# A nanobody against an acidic helical surface

How does a protein grip a surface where carboxylates lie right beside greasy side chains? The hydrocarbon benefits from being covered, but a covered carboxylate gives up water and needs hydrogen bonds in return. That is the problem posed by this site on a DUF86 domain-containing protein.

Here is the target: MNDRDLTILKKMIRYADEIEWTIEKMNLDFEMFESDFIAKNAIAMCILQIGELVGKLTEETKKKYNKMPWKDIRSIRNIAAHNYGELDNEVLWETVTDDIPKLKDYCENILSENNN

And here is the starting nanobody: QVQLVESGGGMVQPGGSLRLSCAASGFTFSKKAMSWVRRAPGKGPEWVSYITLRGSTTIYADSVKGRFTISRDNAKNTLYLQMNSLKPEDTALYYCARGGYLLKGFSDYWGQGTQVTVSS

Folding the sequences together gives this model.
């Protein structure tokens, strides 16, 4: 795996960490998340950055680790625009509380396999 | 222990309808978004539909949009898929999965599936 792809995975993990830290520091639940546009915008920006980073991964890496749906992750920005450009709070909340931790764990495992 | 049990499959002619159910237990169903995923013979999994935990947002794969309707009953811990205007290409083993819009059910728990066969 080339060093650029490893750097991309590390950046994805950092953004995932920032999301987790935001939720923990603010003690967010869904109702607070739904009403706090500052937290929502900060978390949404991290999500968009993760999608952009997936777009920069080589096709070789995506084929090697094909269990992860890289194409769908790259399209993550469409979650925010699903309702005609309005942020869908339920889809975003599910993404950050369930899917993002799973994505982070998978990225960490890839790095572990390649960190000789 | 998480359990997902699909039912309602069967054999139908093209243009027919079926309603699939998924009985969920072992987790707080009302706090989890749900998906339907299908696996056609000799193919990998294909995500079909997704519904948010409150049911306020539903999303469909282009191949089923307008024909399939996902719904949930949080009081009964049950997920549904109403399938109308069925086509031979809808033939597959259908699974329900927890969450799964972004990751399409990756690393999530799957039930045994229910077979849908559409043939003339």
């Amino acid at each position: 795996m080339n060093d650029r792809d490893l750097t991309i995975l590390k950046k994805m993990i950092r953004y995932a960490d920032e999301i987790e830290w935001t939720i923990e520091k603010m003690n967010l639940d869904f109702e607070m998340f739904e009403s706090d546009f500052i937290a929502k915008n900060a978390i949404a920006m991290c999500i968009l950055q993760i999608g952009e980073l997936v777009g920069k991964l080589t096709e070789e890496t995506k084929k090697k680790y094909n269990k992860m749906p890289w194409k769908d992750i790259r399209s993550i920005r469409n979650i925010a625009a699903h309702n005609y450009g309005e942020l869908d709070n339920e889809v975003l909340w599910e993404t950050v509380t369930d899917d993002i931790p799973k994505l982070k764990d998978y990225c960490e495992n890839i790095l572990s396999e390649n960190n000789n | 222990q998480v359990q997902l049990v699909e039912s309602g499959g069967g054999m139908v002619q093209p243009g027919g309808s079926l309603r699939l159910s998924c009985a969920a237990s072992g987790f707080t169903f009302s706090k989890k978004a749900m998906s339907w995923v299908r696996r056609a013979p000799g193919k990998g999994p294909e995500w079909v539909s997704y519904i948010t935990l409150r049911g306020s947002t539903t999303i469909y794969a282009d191949s089923v949009k307008g024909r399939f309707t996902i719904s949930r009953d949080n009081a009964k811990n049950t997920l549904y898929l109403q399938m109308n205007s069925l086509k031979p290409e809808d033939t597959a083993l259908y699974y329900c999965a927890r969450g799964g819009y972004l990751l399409k059910g990756f690393s999530d728990y799957w039930g045994q599936g229910t077979q849908v066969t559409v043939s003339s």

All the structures are predicted, and every binding outcome is computed from them rather than measured. Numbering runs sequentially along each chain, without an antibody scheme. Each variant is made from the best design so far, which we call the baseline.

## CDR2 and the target's acidic residues

We begin with L53F, in the binder's CDR2 loop, where Leu53 only grazes target Glu90. All told, the L53F variant is predicted to bind more strongly, and it becomes the baseline. Phe53 rests against target Phe30, Glu90 and Glu94. The broad ring probably covers surface that leucine cannot reach, including the hydrocarbon stems of the glutamates.

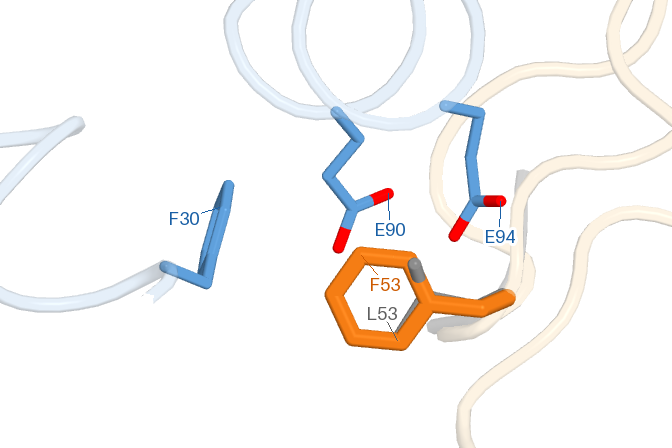
L53F beside target Phe30, Glu90 and Glu94, with the old side chain gray, the new one orange and target residues blue. The close-ups each come from a single predicted structure, whose polar contacts are dashed; the text goes by what most predictions agree on, which may be fewer bonds.

In S56K+K104R, Ser56 starts out hydrogen-bonded to target Glu90, while Lys104, in CDR3, leans on target Asp72. Here is the call: predicted binding is about flat, so the baseline stays. Lys56 touches Glu90 without the hydrogen bond, and Arg104 forms a salt bridge with Asp72. A loss and a gain may cancel, or both may matter little.

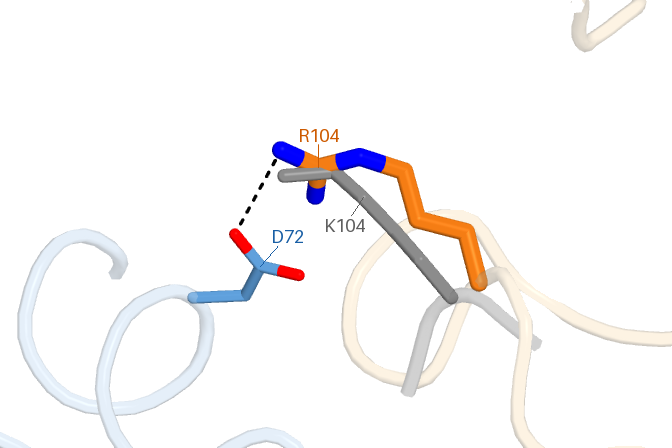
K104R beside target Asp72.

T52S+K104P changes that same lysine along with Thr52, which touches and hydrogen-bonds to target Glu90. Predicted binding after this pair is essentially unchanged, and neither replacement is kept. Ser52 preserves the hydrogen bond, Pro104 makes no lasting contact, and binder Lys32 loses its salt bridge to target Asp98. The contact at position 104 seems dispensable.

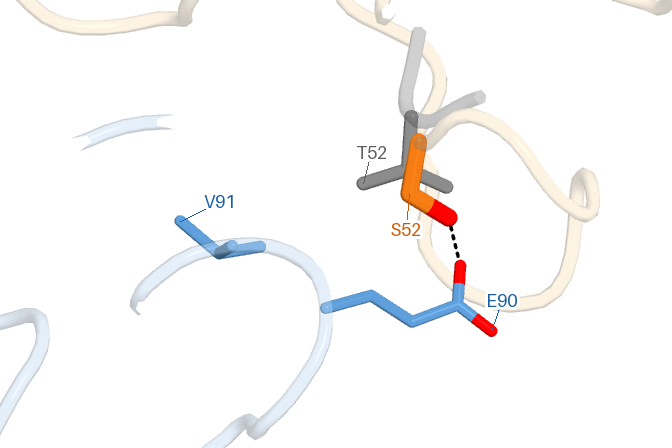
T52S beside target Glu90 and Val91.

## The tips of CDR3 and CDR2

Now take L102H. Binder Leu102 nestles among target Ile73, Ile76, Thr95 and Asp99, with a backbone hydrogen bond to that aspartate. Relative to the baseline, predicted affinity decreases. His102 keeps the backbone bond and adds a hydrogen bond to Thr95, but no longer packs against Ile73 or Asp99. A polar ring is probably a poor exchange for leucine in this largely hydrophobic patch.

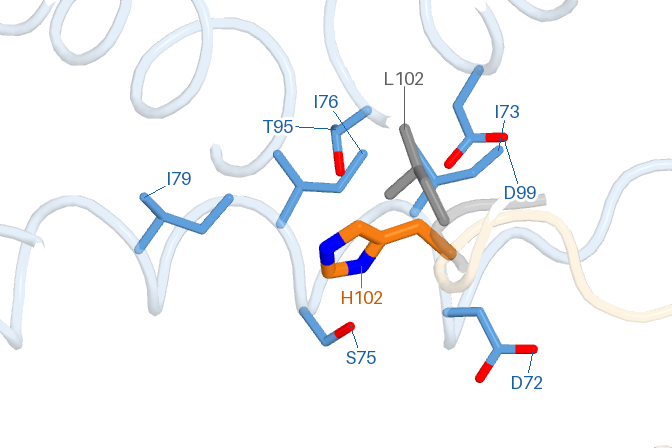
L102H among target residues including Ile73, Ile76, Thr95 and Asp99.

R54Y+G55V alters the CDR2 turn. Arg54 lies against target Phe30 and forms a salt bridge with target Glu90, while Gly55 has no consistent partner. All told, this variant is expected to bind far more weakly. Tyr54 touches both target residues without the salt bridge, and Val55 reaches Glu90, but the binder shifts and its Phe53 loses Phe30 and Glu90. Crowding in the turn is plausible, though we cannot separate the two replacements.

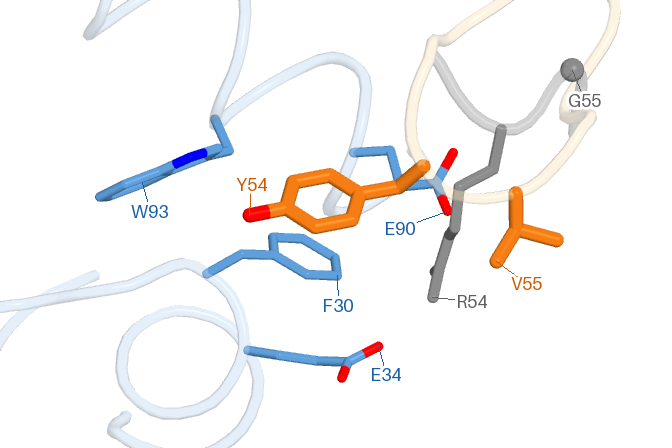
R54Y+G55V with target Phe30, Glu34, Glu90 and Trp93.

Consider Y101F+L103H. Binder Tyr101 touches target Ile79 and Val91 and bonds through its backbone to target Asp99; binder Leu103 meets target Pro69, Ile73, Asp99 and Lys102. The call here is that computed binding is down. Phe101 only brushes target Asp72 and Asp99, and His103 finds no stable contact. Losing the tyrosine hydroxyl, the leucine's hydrophobic fit, or both may loosen the loop.

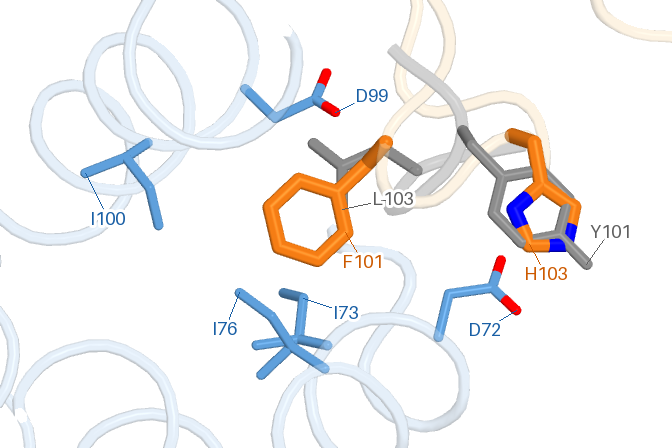
Y101F+L103H, with the old binder laid onto the new pose, near target Asp72, Ile73, Ile76 and Asp99.

T52S+R54G changes two partners of target Glu90: the hydrogen-bonding Thr52 and the salt-bridging Arg54, which also touches target Phe30. Predicted binding after this pair is improved, and both replacements join Phe53 in the baseline. Ser52 retains the hydrogen bond, and Gly54 offers Glu90 a backbone bond. A compact, flexible turn may cradle the carboxylate well enough to need no opposite charge, although neither replacement is tested alone.

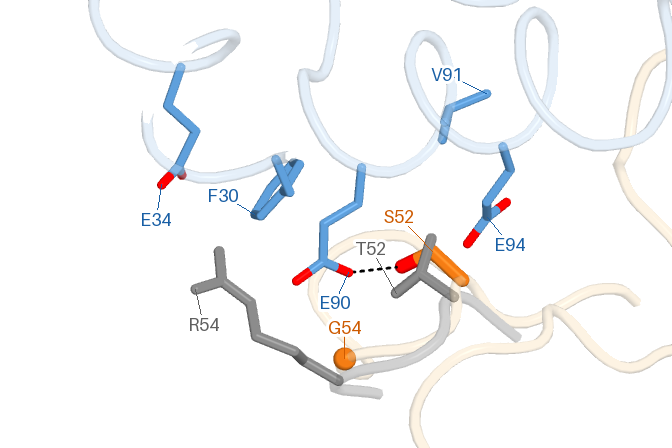
T52S+R54G with target Phe30, Glu90, Val91 and Glu94.

## Around target Glu90, Val91 and Glu94

Next is Y101P. In this baseline, Tyr101 makes only glancing contact with target Val91 and Asp99. Modelled affinity following the replacement decreases. Pro101 settles against target Val91 and Glu94, but binder Tyr50 loses Val91 and binder Leu103 loses target Met68. Proline restricts the backbone, so its local gain may come at the expense of fit elsewhere.

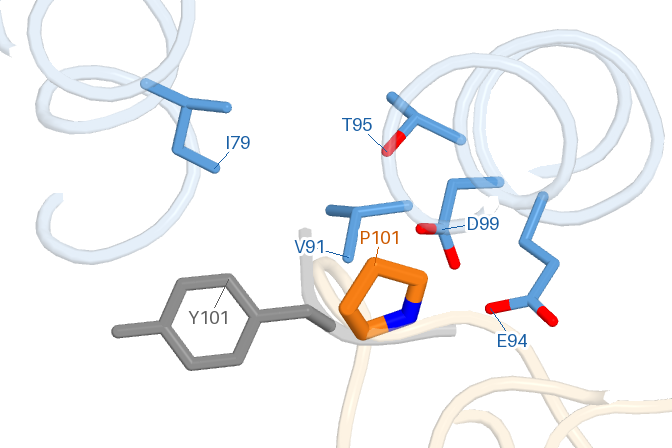
Y101P with target Ile79, Val91, Glu94 and Asp99.

F53M replaces the ring lying on target Phe30, Glu90 and Glu94. All told, the variant is predicted to bind more weakly. Met53 touches the same three residues and keeps the backbone hydrogen bond to Glu94, so the contacts do not explain the difference. Perhaps a rigid, flat ring fits here better than a flexible chain.

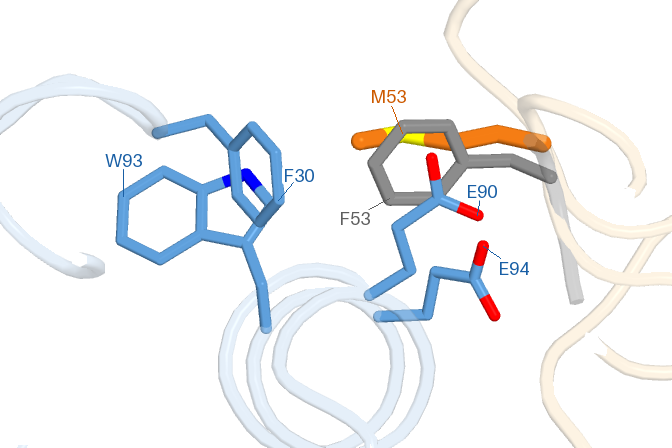
F53M beside target Phe30, Glu90, Trp93 and Glu94.

A33R+S52A brings in CDR1, where Ala33 sits against target Glu94, and also changes the serine bonded to target Glu90. Here is the call: predicted binding is sharply down. Arg33 forms salt bridges with target Asp98 and Asp99 but approaches the like charge of target Lys102. Ala52 lacks the bonding hydroxyl, the binder shifts, and its Gly54 also loses the bond to Glu90. The new salt bridges apparently cannot repay that disruption.

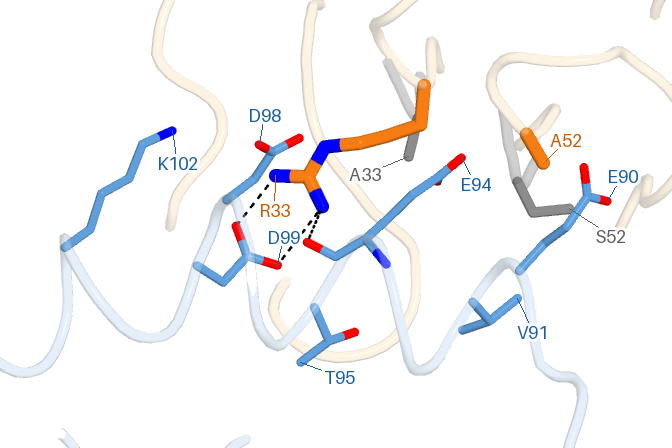
A33R+S52A with target Glu90, Glu94, Asp98, Asp99 and Lys102.

S52Y changes only the serine that hydrogen-bonds to target Glu90. Computed binding after this replacement is greatly reduced. Tyr52 presses against target Glu90 and Glu94 without that bond. Binder Tyr50 loses its own hydrogen bond to Glu94, and Phe53 comes away from target Phe30 and Glu90. The ring probably takes up room that its neighbours need.

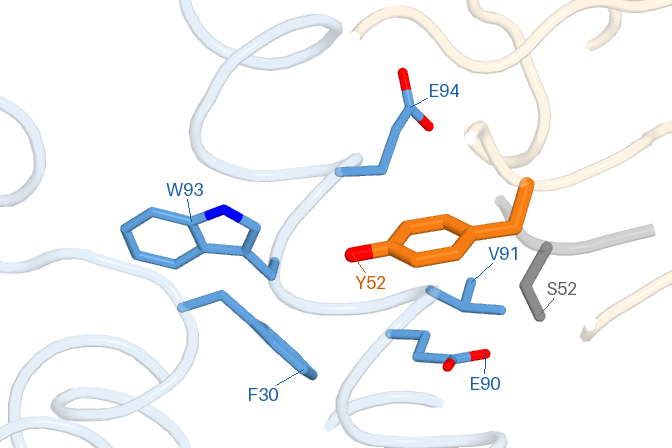
S52Y with target Phe30, Glu90, Val91 and Glu94.

## The flanks of CDR3 and the neighbouring loops

In G100Y+F106K, Gly100 starts with a backbone hydrogen bond to target Asp99, and binder Phe106 lies on target Lys67, Met68 and Tyr106. Against the baseline, predicted affinity falls steeply. No reliable bound arrangement emerges, so we have no new contacts to read. There may be too little room for tyrosine at position 100, but either replacement could be responsible.

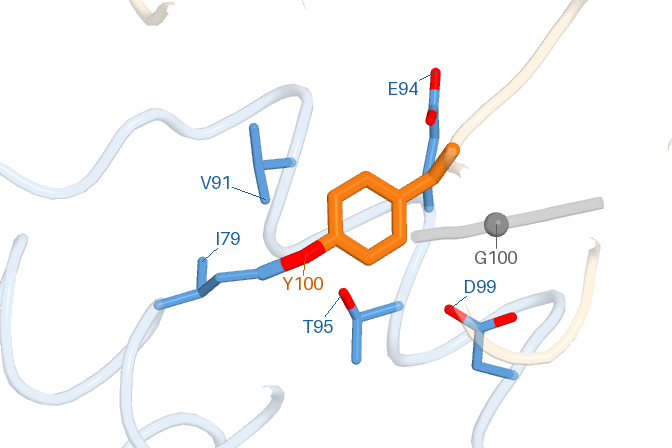
G100Y with target Ile79, Val91, Glu94, Thr95 and Asp99.

A33G+F106R changes that same phenylalanine together with the alanine resting on target Glu94. All told, this variant is expected to bind more strongly, and both replacements enter the baseline. Gly33 makes a backbone hydrogen bond to Glu94, which binder Tyr50 now also packs against. Arg106 bonds to the backbone of target Lys67 and touches target Pro69. Removing a methyl may let the glutamate approach while arginine secures the edge of the site, but the credit belongs to the pair.

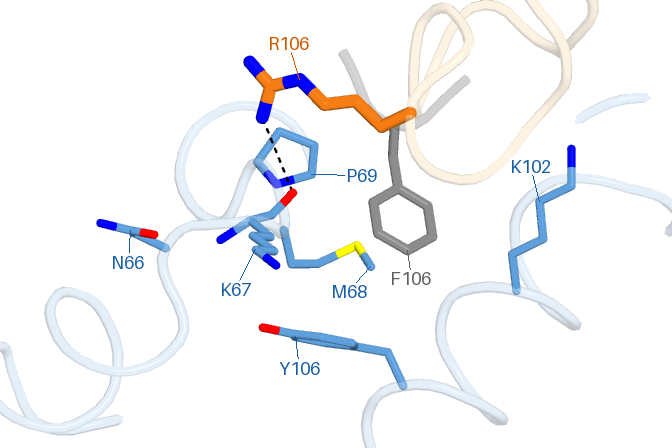
F106R with target Lys67, Met68, Pro69 and Tyr106.

With S52H we return to the CDR2 serine and its bond to target Glu90. The call is that modelled binding is down by a wide margin. His52 keeps a hydrogen bond to Glu90 and adds contact with target Val91 and Glu94, yet Phe53 loses target Phe30, Glu90 and Trp93. As with tyrosine, bulk seems to displace the neighbouring ring, even though the hydrogen bond survives here.

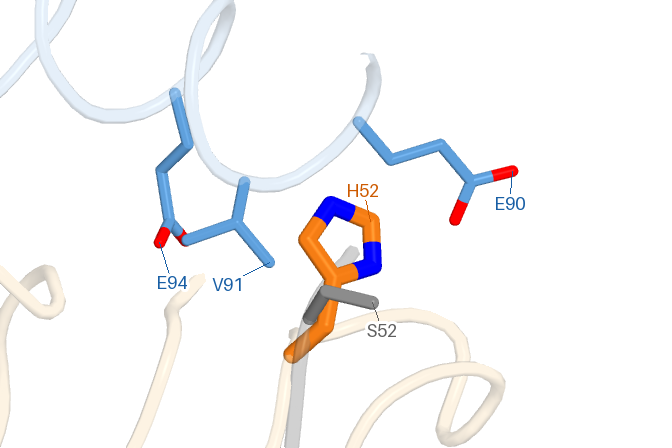
S52H beside target Glu90, Val91 and Glu94.

Y101I replaces a tyrosine that, in the current baseline, rests on target Ile79 and Val91. Predicted binding after the change is reduced. Ile101 only skims target Val91 and Asp99, while target Glu94 loses its bond to binder Gly33 and its packing with binder Tyr50. A shorter, branched side chain may fail to span the site and so unsettle the other loops.

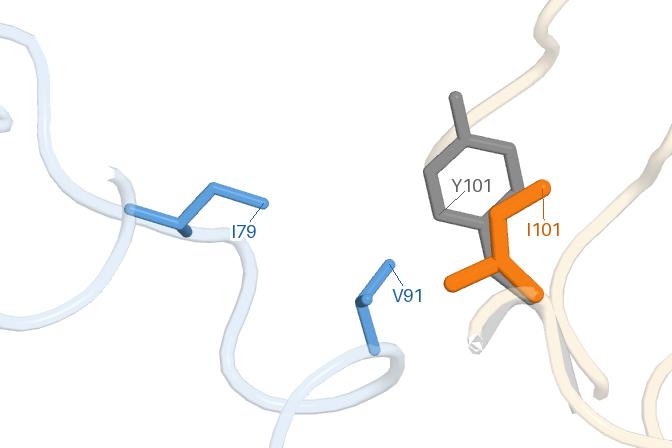
Y101I beside target Ile79 and Val91.

Y101P+R106F changes the same tyrosine and the arginine that meets target Lys67 and Pro69. With the baseline as reference, computed affinity decreases. Pro101 again touches target Val91 and Glu94, and binder Tyr50 loses its packing on both. Phe106 recovers its old contacts with target Lys67, Met68 and Tyr106. Proline's earlier result makes it a likely contributor, leaving the effect of the reversion uncertain.

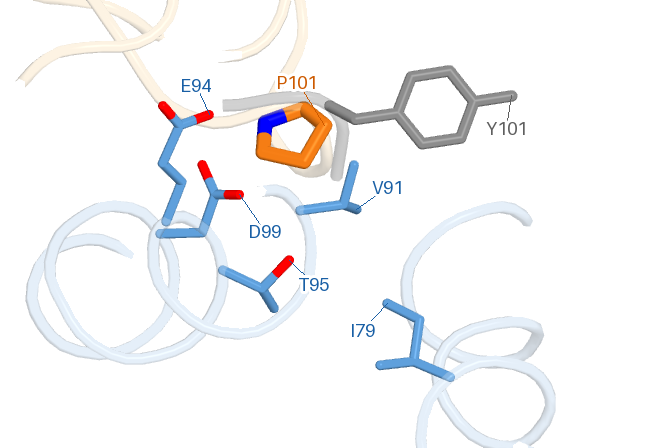
Y101P with target Ile79, Val91, Glu94 and Thr95.

## CDR1 and its surroundings

K32V+G33H alters adjacent binder residues: Lys32 forms a salt bridge with target Asp98, and the Gly33 backbone bonds to target Glu94. All told, the variant is predicted to bind far more weakly. Its placement on the target is too uncertain to assign contacts. Lost charge pairing and crowding near Glu94 are both possible causes.

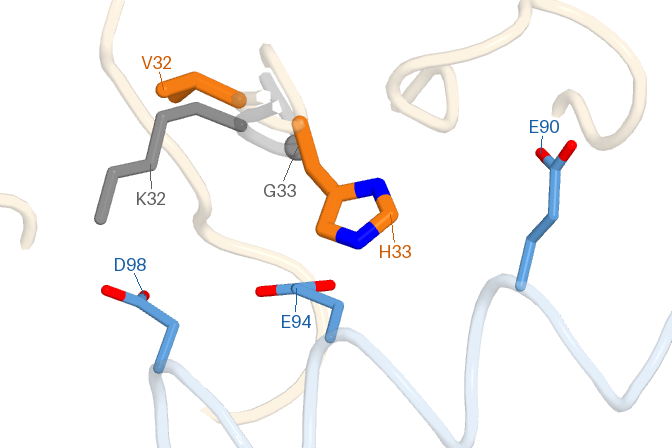
K32V+G33H with target Glu90, Glu94 and Asp98.

G33R+F53Y changes two residues whose backbones bond to target Glu94; Phe53 also covers target Phe30, Glu90 and Trp93. Here is the call: expected binding is steeply down. Again there is no trustworthy model of the complex. Every variant with a large residue at position 33 fares badly, which suggests limited space, but each carries a second replacement, and the added hydroxyl at position 53 may matter too.

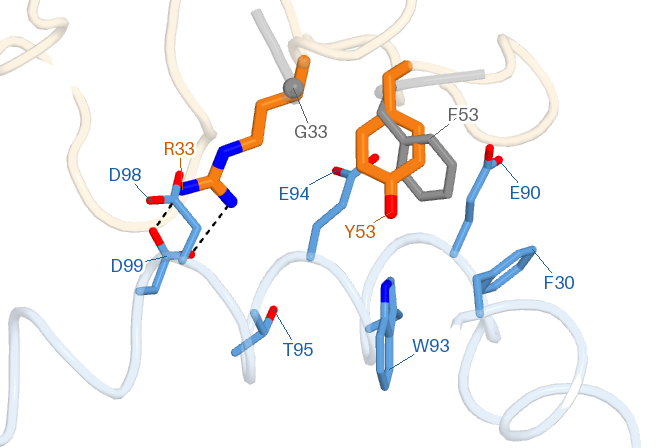
G33R+F53Y with target Phe30, Glu90, Trp93, Glu94 and Asp98.

## The whole interface

The best design carries A33G+T52S+L53F+R54G+F106R. It is predicted to bind far more strongly than the starting nanobody, and its interface is modelled with confidence.

Its sequence is: QVQLVESGGGMVQPGGSLRLSCAASGFTFSKKGMSWVRRAPGKGPEWVSYISFGGSTTIYADSVKGRFTISRDNAKNTLYLQMNSLKPEDTALYYCARGGYLLKGRSDYWGQGTQVTVSS

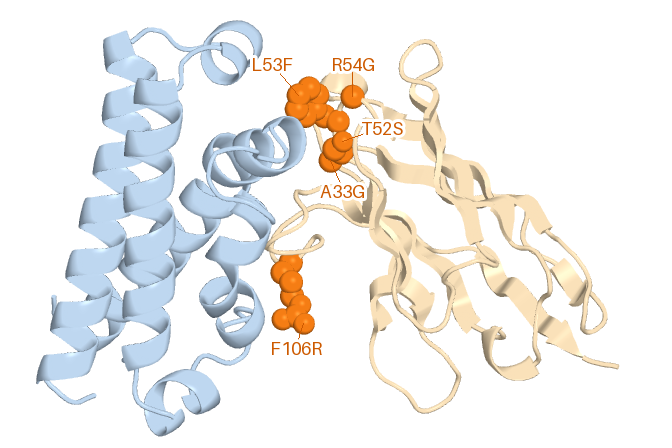
The whole final complex, with the target pale blue, the binder pale orange and side chains that differ from the start as orange spheres.

So what does this target want from a binder? The predictions favor meeting its glutamates with backbone and hydroxyl hydrogen bonds. A compact turn of binder Ser52, Gly54, Gly55 and Ser56 holds target Glu90, while binder Gly33, Tyr50 and the Phe53 backbone hold target Glu94.

Beside those bonds, they favor well-fitted nonpolar surface: phenylalanine at binder position 53 against target Phe30 and Trp93, tyrosine at 101 across target Ile79 and Val91, and leucines at 102 and probably 103 around target Ile73. At the edge, arginine at binder position 106 suits the target backbone, at least alongside Gly33, and position 104 appears tolerant.

The predictions argue against bulk at binder position 52, histidine at 102, methionine at 53, and proline or isoleucine at 101. Paired replacements also suggest keeping positions 33, 55 and 100 small. Even on this acidic surface, an extra salt bridge is no assurance of better predicted binding. The favored design gives the carboxylates hydrogen bonds from small residues and leaves the neighbouring hydrophobic side chains room to settle.